The target was a bacterial (S)-ureidoglycine aminohydrolase cupin domain-containing protein.

Target sequence: MIRSFDAWEPVLRHTLASPDKNRSGEVTTAVEALATEGDMEVGVWEHSVGVSTEVEVEEVFFVLSGRGTVTCDSGGRIDLAPGVVGLLPMGAQTTWTVTEPLRKVWITLS

Starting nanobody, numbered sequentially rather than by an antibody scheme: QVQLVESGGGLVRTGGSLRLSCAASGSTSYLGAMKWYRQAPGLQREWIATIASDGRTSYASSVEGRFTGSRENEETVYLYLNNLEPEDTAVYYCEVLNLDEKRSYWGQGTQVTVSS

Folding the sequences together gives this model.
Amino acid sequence: MIRSFDAWEPVLRHTLASPDKNRSGEVTTAVEALATEGDMEVGVWEHSVGVSTEVEVEEVFFVLSGRGTVTCDSGGRIDLAPGVVGLLPMGAQTTWTVTEPLRKVWITLS
Amino acid sequence: QVQLVESGGGLVRTGGSLRLSCAASGSTSYLGAMKWYRQAPGLQREWIATIASDGRTSYASSVEGRFTGSRENEETVYLYLNNLEPEDTAVYYCEVLNLDEKRSYWGQGTQVTVSS
Repeated sequence: MIRSFDAWEPVLRHTLASPDKNRSGEVTTAVEALATEGDMEVGVWEHSVGVSTEVEVEEVFFVLSGRGTVTCDSGGRIDLAPGVVGLLPMGAQTTWTVTEPLRKVWITLS
Repeated sequence: QVQLVESGGGLVRTGGSLRLSCAASGSTSYLGAMKWYRQAPGLQREWIATIASDGRTSYASSVEGRFTGSRENEETVYLYLNNLEPEDTAVYYCEVLNLDEKRSYWGQGTQVTVSS
């Protein structure tokens, strides 16, 4: 059966990003899964203004709102704005520099 | 920070049934769907079932109709294996993604052996 979810509807509860990822010290993040099909999982994620780091899983994301950049230690940069689609390979070591509160849809595979 | 423990494997005859369980412990606040995989000798690991946080299930075509997943609670799921065939012989693993850590956790696996 086909299904849909409103990626804007969830109100996410933020928590302070863990100290080892919180480069600027004040970043809060929130995450919620929306759906699963097979080994695919879909959800939403938010990141407050500030700088964080991450070791990524394989992911496709779609920016709903916000602005900033994500850079990878191995090279590459994505300028984040509404409508941007990004691809993150497994194990990418990234830095997220968010200048307007960011909300994205994400899709991962195990 | 998350530990998964599978149990319930064993030796069973063709046509038999087993119930596997997977229990998560540790930092369980941000777990995604709990998934079952299996790996037969010499083959790649195969996804077989997903039990979502809301209890919805999906199955690989190779096991659909014979295997049934269920969720006991946020940390524990079951996989009922029915009408087992020798081709179902494998180590069965559970896996979960911690959505905040962006890290998959795997159990050590439980052996299922189906004899003729």

All structures and effects on binding described here were computational predictions, and none was measured.

The first mutant made two swaps in the binder, G to E at position 32 in CDR1 and D to N at position 100 in CDR3. G32 had only grazed target E41, and D100 had lain loosely against target K21, T29 and V31. When the pair was modeled, the complex was destabilized. The binder had no reliable placement, so there were no new contacts to interpret, and neither swap could be singled out. The starting design remained the parent, the best design so far and the basis for the next mutant.

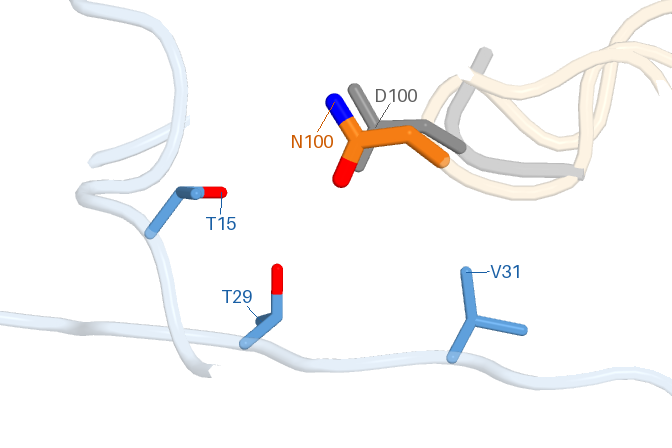
D to N at binder position 100 beside target T15, T29 and V31, with the old side chain in gray, the new one in orange and target residues in blue. Here and below, any dashes link polar atoms that lie close in one sampled model; only those that persist from model to model count as bonds in the text.

Next came two CDR2 swaps, R to E at position 56 and S to A at position 58. R56 had rested against target R3 despite their shared positive charge, and S58 had hydrogen-bonded to the backbone of target G38. The model estimated that binding was essentially unchanged, and the parent was kept. Binder E56 formed a salt bridge with R3, and binder L97 settled against target T108, but the bond to G38 disappeared, and binder A33 and A52 lost their packing with target T36. The gains and losses may have canceled.

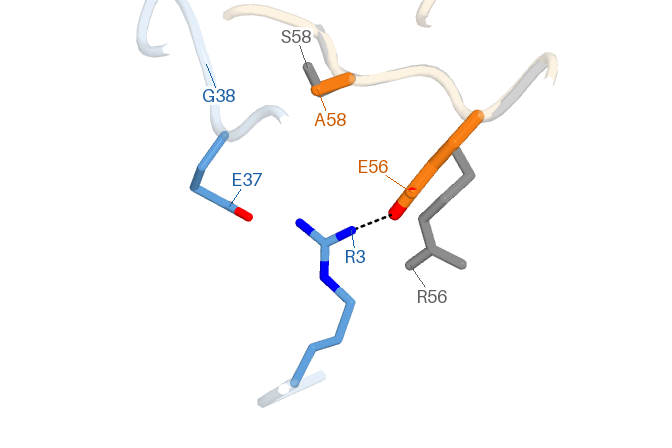
R to E at binder position 56 and S to A at position 58, with target R3, E37 and G38.

A single swap followed, K to Q at position 102 in CDR3. The lysine had lain against target E54 and V57 and formed salt bridges with target E56 and E59, close to the target's own positive K104. With glutamine in place, the binder was predicted to bind worse, and the swap was dropped. No dependable pose emerged. Glutamine can hydrogen-bond but carries no charge, so losing the attraction to this acidic patch was a likely cause.

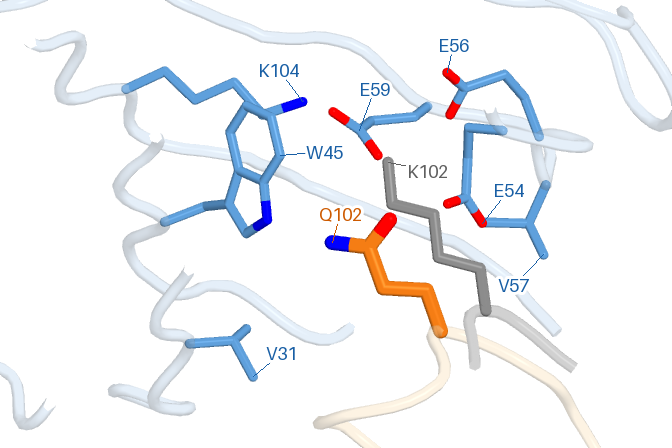
K to Q at binder position 102, laid onto the parent's pose, with target V31, W45, E54, E56, V57, E59 and K104.

The same lysine, with its bridges to target E56 and E59, was then replaced by an aromatic residue, K to Y at position 102. In the model, this complex was less stable than the parent's, so lysine stayed. The binder's position was again uncertain. Taken with the glutamine result, this suggested that neither a polar amide nor a broad ring could stand in for a positive charge.

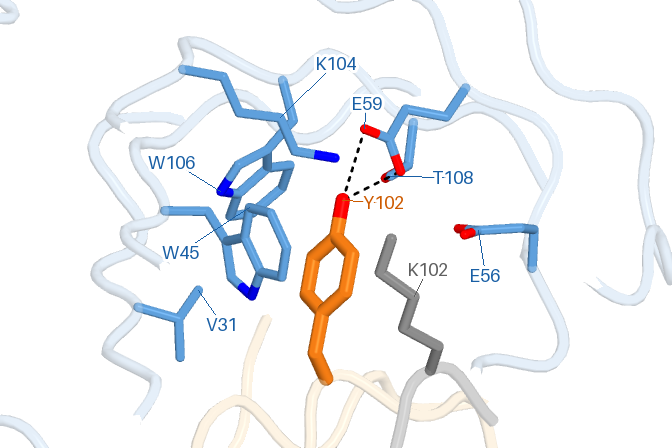
K to Y at binder position 102, with target V31, W45, E56, E59, K104, W106 and T108.

Farther along CDR3, the next mutant carried S to Y at position 104, where serine had made no consistent contact with the target. The model estimated that this greatly boosted binding, and the mutant became the parent. The tyrosine packed against target V57, M90 and S110 and hydrogen-bonded to the backbone of target L109. Elsewhere, binder framework residue Y37 gained a hydrogen bond to S110, while binder E101 lost its backbone bond to target K21. The large ring probably helped by covering partly hydrophobic surface that serine could not reach.

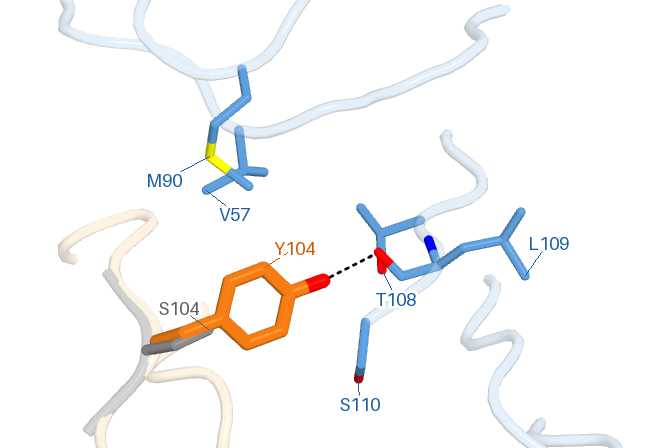
S to Y at binder position 104, with target V57, M90, T108, L109 and S110.

Three swaps then came together: G to D at position 32, S to I at position 58 and Y to I at position 104. G32 had brushed target E41, S58 had bonded to the backbone of target G38, and Y104 had held the contacts just described. With these in place, predicted binding was far worse, and all three were discarded. The model could not settle on a pose. An acid near E41, a missing hydroxyl and a lost ring were all plausible costs, but they could not be separated.

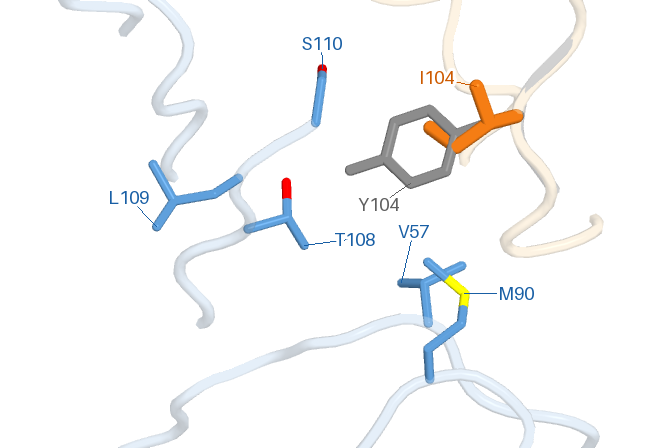
Y to I at binder position 104, laid onto the parent's pose, with target V57, M90, T108, L109 and S110.

Another CDR3 mutant changed E to Y at position 101, where the parent's glutamate had only light contact with target K21 and E54. When this swap was modeled, the complex was strongly destabilized, and glutamate was retained. The tyrosine skimmed the same residues and target V55, so the contacts did not explain the size of the loss. A residue that looks idle in a structure is not necessarily free to change.

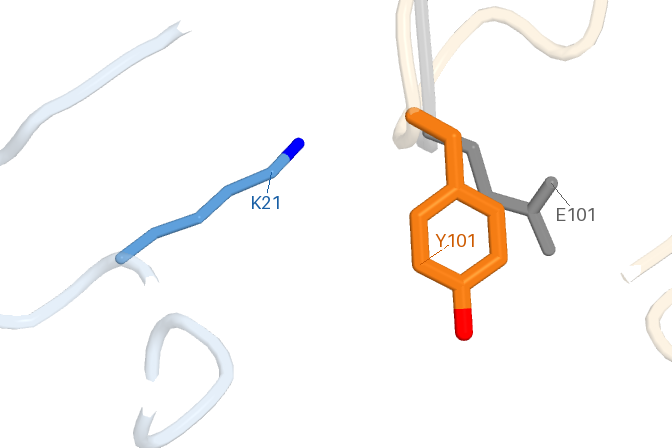
E to Y at binder position 101, with target K21.

The next mutant paired Y to K at position 30 in CDR1 with R to W at position 56 in CDR2. Y30 had packed against target V31, and R56 still sat against the like-charged target R3. The model estimated stronger binding, and both swaps passed into a new parent. K30 hydrogen-bonded to the backbone of V31, while W56 lay against target M1 and R3. Tryptophan removes the charge repulsion and offers a flat face that suits methionine and arginine, which may have helped, although its share of the gain was not isolated.

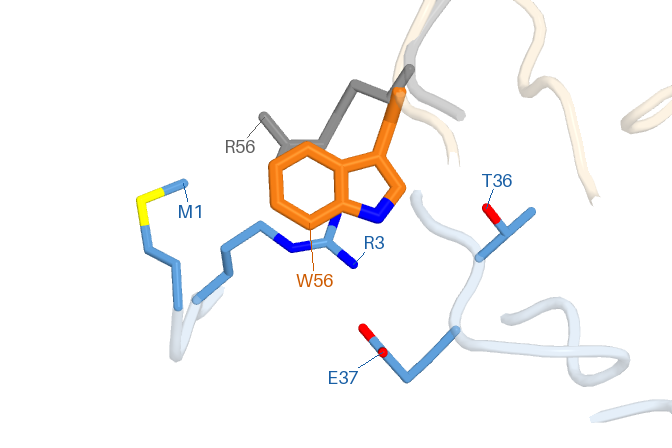
R to W at binder position 56, with target M1, R3, T36 and E37.

That parent received A to G at position 52 in CDR2 and D to I at position 100 in CDR3. A52 had packed against target T36, and D100 had only skirted target K21 and V31. With both swaps, the binder was expected to bind better, and it became the parent. G52 kept only faint contact with T36, the backbone of I100 hydrogen-bonded to K21, and binder K30 gained a salt bridge with target E32. Small loop adjustments, or a nonpolar neighbor for V31, could have contributed, but the credit belonged to the pair.

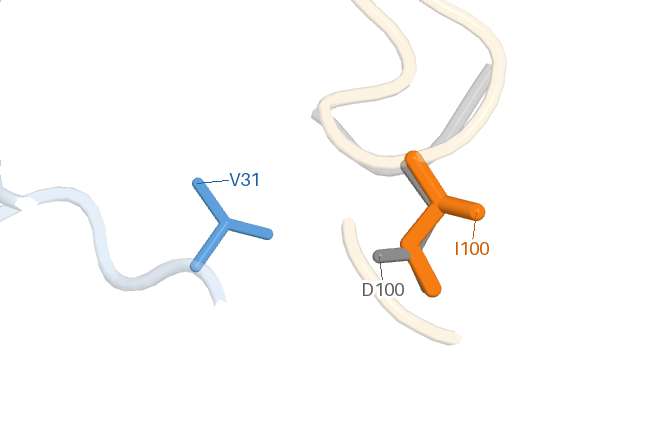
D to I at binder position 100, with target V31.

Then came S to N at position 58 alone, replacing the serine that bonded to the backbone of target G38. The modeled complex was destabilized, and serine stayed. Asparagine kept that bond, added one to target T36 and packed against target E37, so contacts alone did not account for the result. One possibility was that accommodating a larger amide and stripping away its water cost more than the new interactions returned.

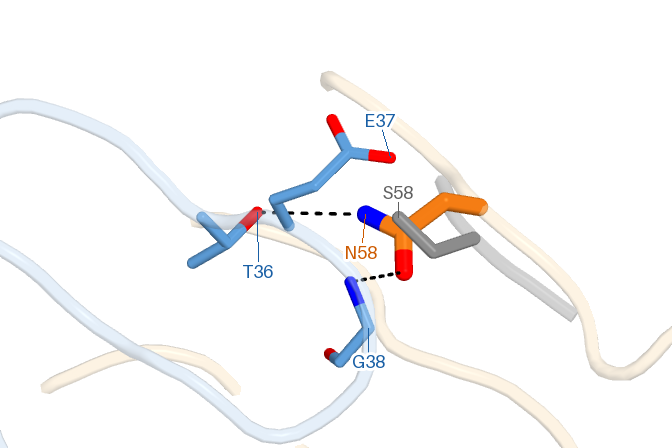
S to N at binder position 58, with target T36, E37 and G38.

The following mutant combined K to Y at position 35 in CDR1 with S to T at position 58. K35 had lain against target D39 and hydrogen-bonded to its backbone and to target S110, while S58 held its bond to target G38. The model estimated that binding was sharply diminished, and the parent stood. No trustworthy pose was found. A rigid, neutral tyrosine would probably struggle to reproduce lysine's bonds beside an acidic residue, though the threonine could also have contributed.

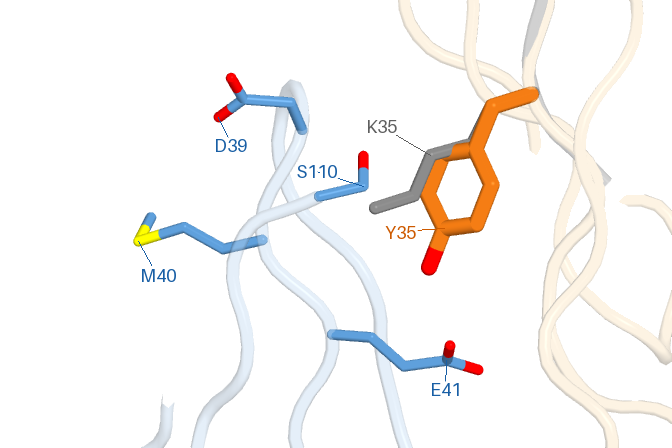
K to Y at binder position 35, laid onto the parent's pose, with target D39, M40, E41 and S110.

CDR3 next took three swaps: E to K at position 95, L to V at position 99 and K to N at position 102. E95 had hydrogen-bonded to target S110, L99 had nestled against target V31, A33 and W106, and K102 had bridged to target E56 and E59. This binder was predicted to bind far worse and was set aside. It could not be placed with confidence. Reversing one charge, shortening a hydrophobic side chain and removing another charge might each have hurt.

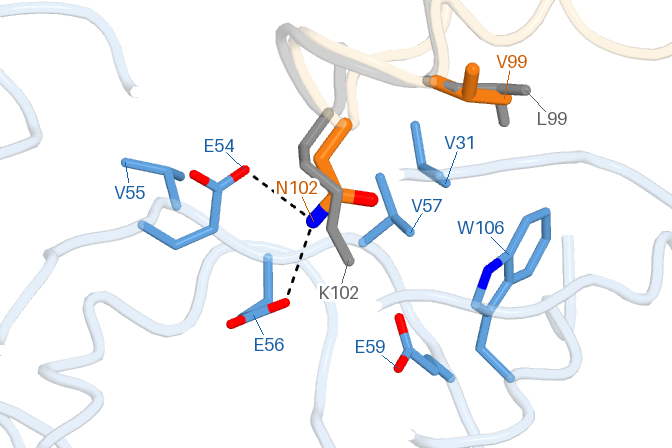
K to N at binder position 102 and L to V at position 99, with target V31, E54, V55, E56, V57, E59 and W106.

Another mutant joined T to H at position 50 in CDR2 with K to R at position 102. T50 had packed against target T36 and bonded to the backbone of target G38, while K102 engaged the acidic patch. When these were modeled, the complex was greatly destabilized, and the parent was kept. The binding geometry was unresolved. Arginine preserves the positive charge, which made the bulky histidine the likelier culprit, but this mutant alone could not establish that.

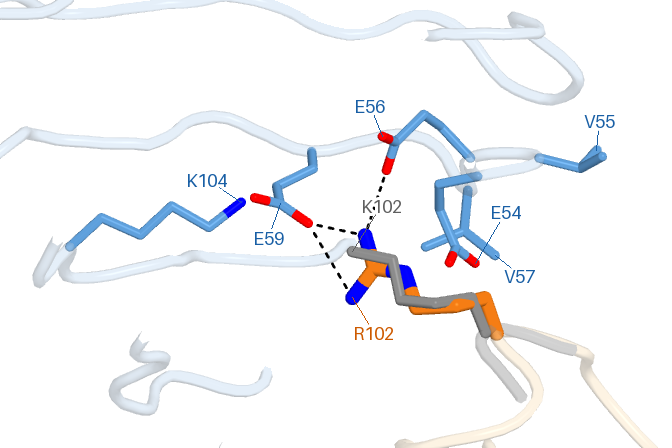
K to R at binder position 102, with target E54, V55, E56, V57, E59 and K104.

The next swaps spanned all three loops: G to P at position 32, S to T at position 58 and I to L at position 100. G32 had lightly touched target E41, S58 had bonded to target G38, and the backbone of I100 had bonded to target K21. The model estimated a large drop in binding, so none was carried forward. P32 grazed target A33 and E41, and T58 kept the G38 bond. L100 lost the K21 bond and merely brushed target T15, K21 and V31, while binder K30 lost its bond to the V31 backbone. Proline's rigidity or leucine's different branching may have shifted the loops, and a cost from threonine could not be excluded.

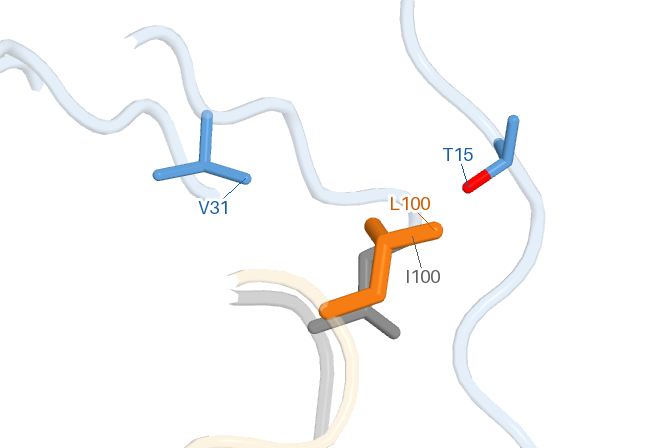
I to L at binder position 100, with target T15 and V31.

G to I at position 52 was then tried with L to D at position 97 in CDR3. Both old residues had made only slight contact, G52 with target T36 and L97 with target V57 and T108. With this pair in place, computed binding was far weaker, and the parent was unchanged. The model offered no reliable arrangement of the two proteins. Isoleucine might have crowded T36, or aspartate might have put an unpartnered charge in a sheltered spot.

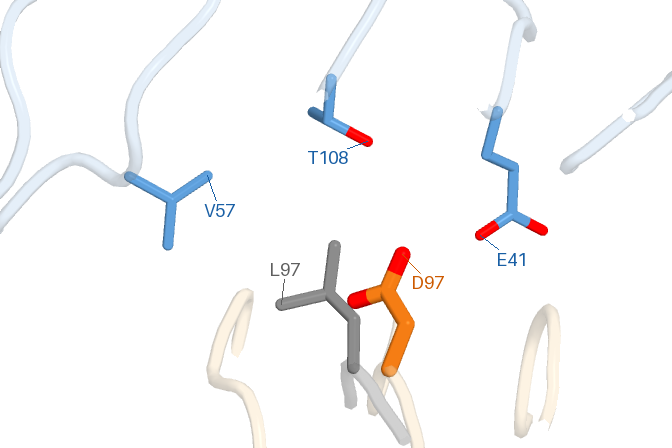
L to D at binder position 97, laid onto the parent's pose, with target E41, V57 and T108.

L to V at position 99 now returned on its own, replacing the leucine that sat against target V31, A33 and W106. Modeling showed a strongly destabilized complex, and leucine stayed. The mutant had no well-defined pose. Valine is also hydrophobic, but it is shorter and branches nearer the backbone, so it probably could not fill this patch. This swap could have been enough to sink the earlier triple mutant that contained it.

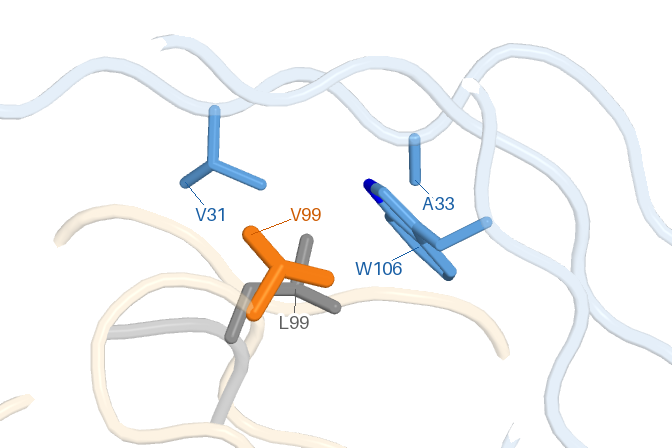
L to V at binder position 99, with target V31, A33 and W106.

K to R at position 102 was also tested alone. The parent's lysine had packed against target E54 and bridged to target E56 and E59. The model estimated little change in binding, so the parent kept lysine. Arginine reproduced those contacts and likewise sat near target K104. This supported the idea that positive charge was what mattered here, and it pointed to histidine at position 50 as the main problem in the earlier pair.

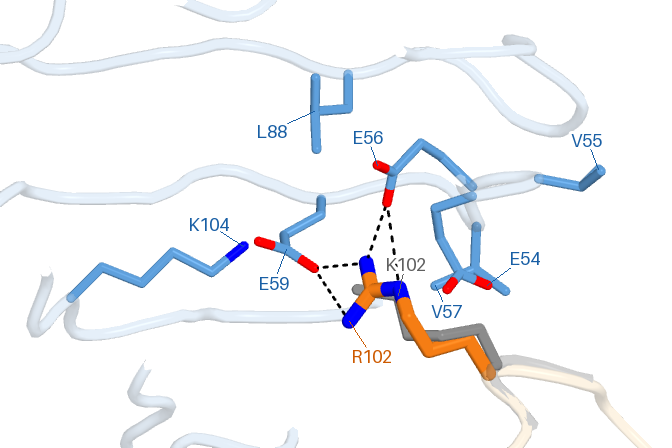
K to R at binder position 102, with target E54, V55, E56, V57, E59, L88 and K104.

A further mutant combined S to Y at position 29 in CDR1, S to T at position 53 in CDR2 and K to R at position 102. Neither serine had made lasting contact with the target, while K102 held its usual salt bridges. With all three in place, the binder was predicted to bind better, and it replaced the parent. Y29 made no consistent contact, and T53 just reached target A33 and E41. R102 added a salt bridge with target E54 to those with E56 and E59, and binder S58 packed against target G38. Because arginine alone had been neutral, the gain probably required one or both serine swaps, perhaps through a subtle repositioning of the loops.

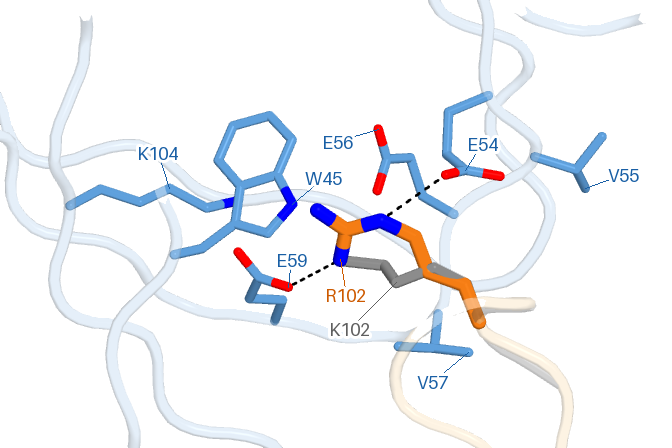
K to R at binder position 102, with target W45, E54, V55, E56, V57, E59 and K104.

That mutant was the best design overall, with a confidently modeled interface and far better predicted binding than the start. Its new residues were Y29, K30, G52, T53, W56, I100, R102 and Y104.

Final sequence: QVQLVESGGGLVRTGGSLRLSCAASGSTYKLGAMKWYRQAPGLQREWIATIGTDGWTSYASSVEGRFTGSRENEETVYLYLNNLEPEDTAVYYCEVLNLIERRYYWGQGTQVTVSS

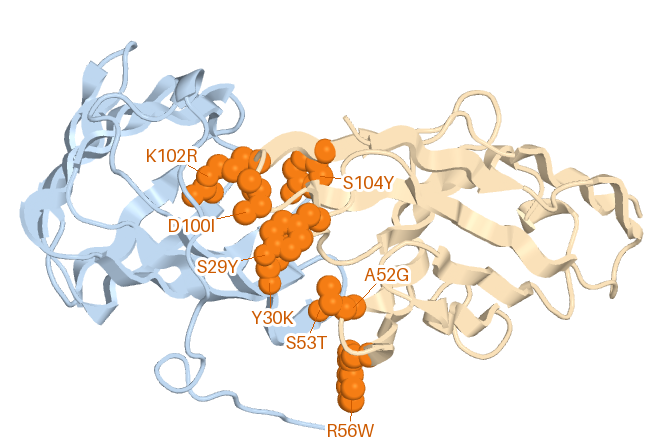
The whole final complex, with the target in pale blue, the binder in pale orange and side chains that differ from the start as orange spheres.

Against this target, the predictions most clearly favored three features in the binder's CDR3: leucine at 99 against target V31, A33 and W106; lysine or arginine at 102 among target E54, E56 and E59; and tyrosine at 104 over target V57 and M90. They also preferred glutamate to tyrosine at 101, whose backbone bonded to target K21 in the final design.

Around these, the favored design held the target's T36 to E41 stretch with small hydroxyl-bearing residues at binder positions 50 and 58, lysine at 35, framework W47 and the backbone of binder A33. Binder K35 and Y37 also bonded to target S110. Lysine at 30 near target E32, tryptophan at 56 against target M1 and R3, glycine at 52 and isoleucine at 100 against target V31 were favored only as parts of combinations, as were binder Y29 and T53.

The predictions argued against shortening L99, neutralizing position 102 or putting asparagine at 58, even though asparagine added contacts. With less certainty, because those swaps came in groups, they also disfavored replacing binder G32 or K35, adding bulk at 50 or 52, reversing the charge at 95 and placing an acid at 97.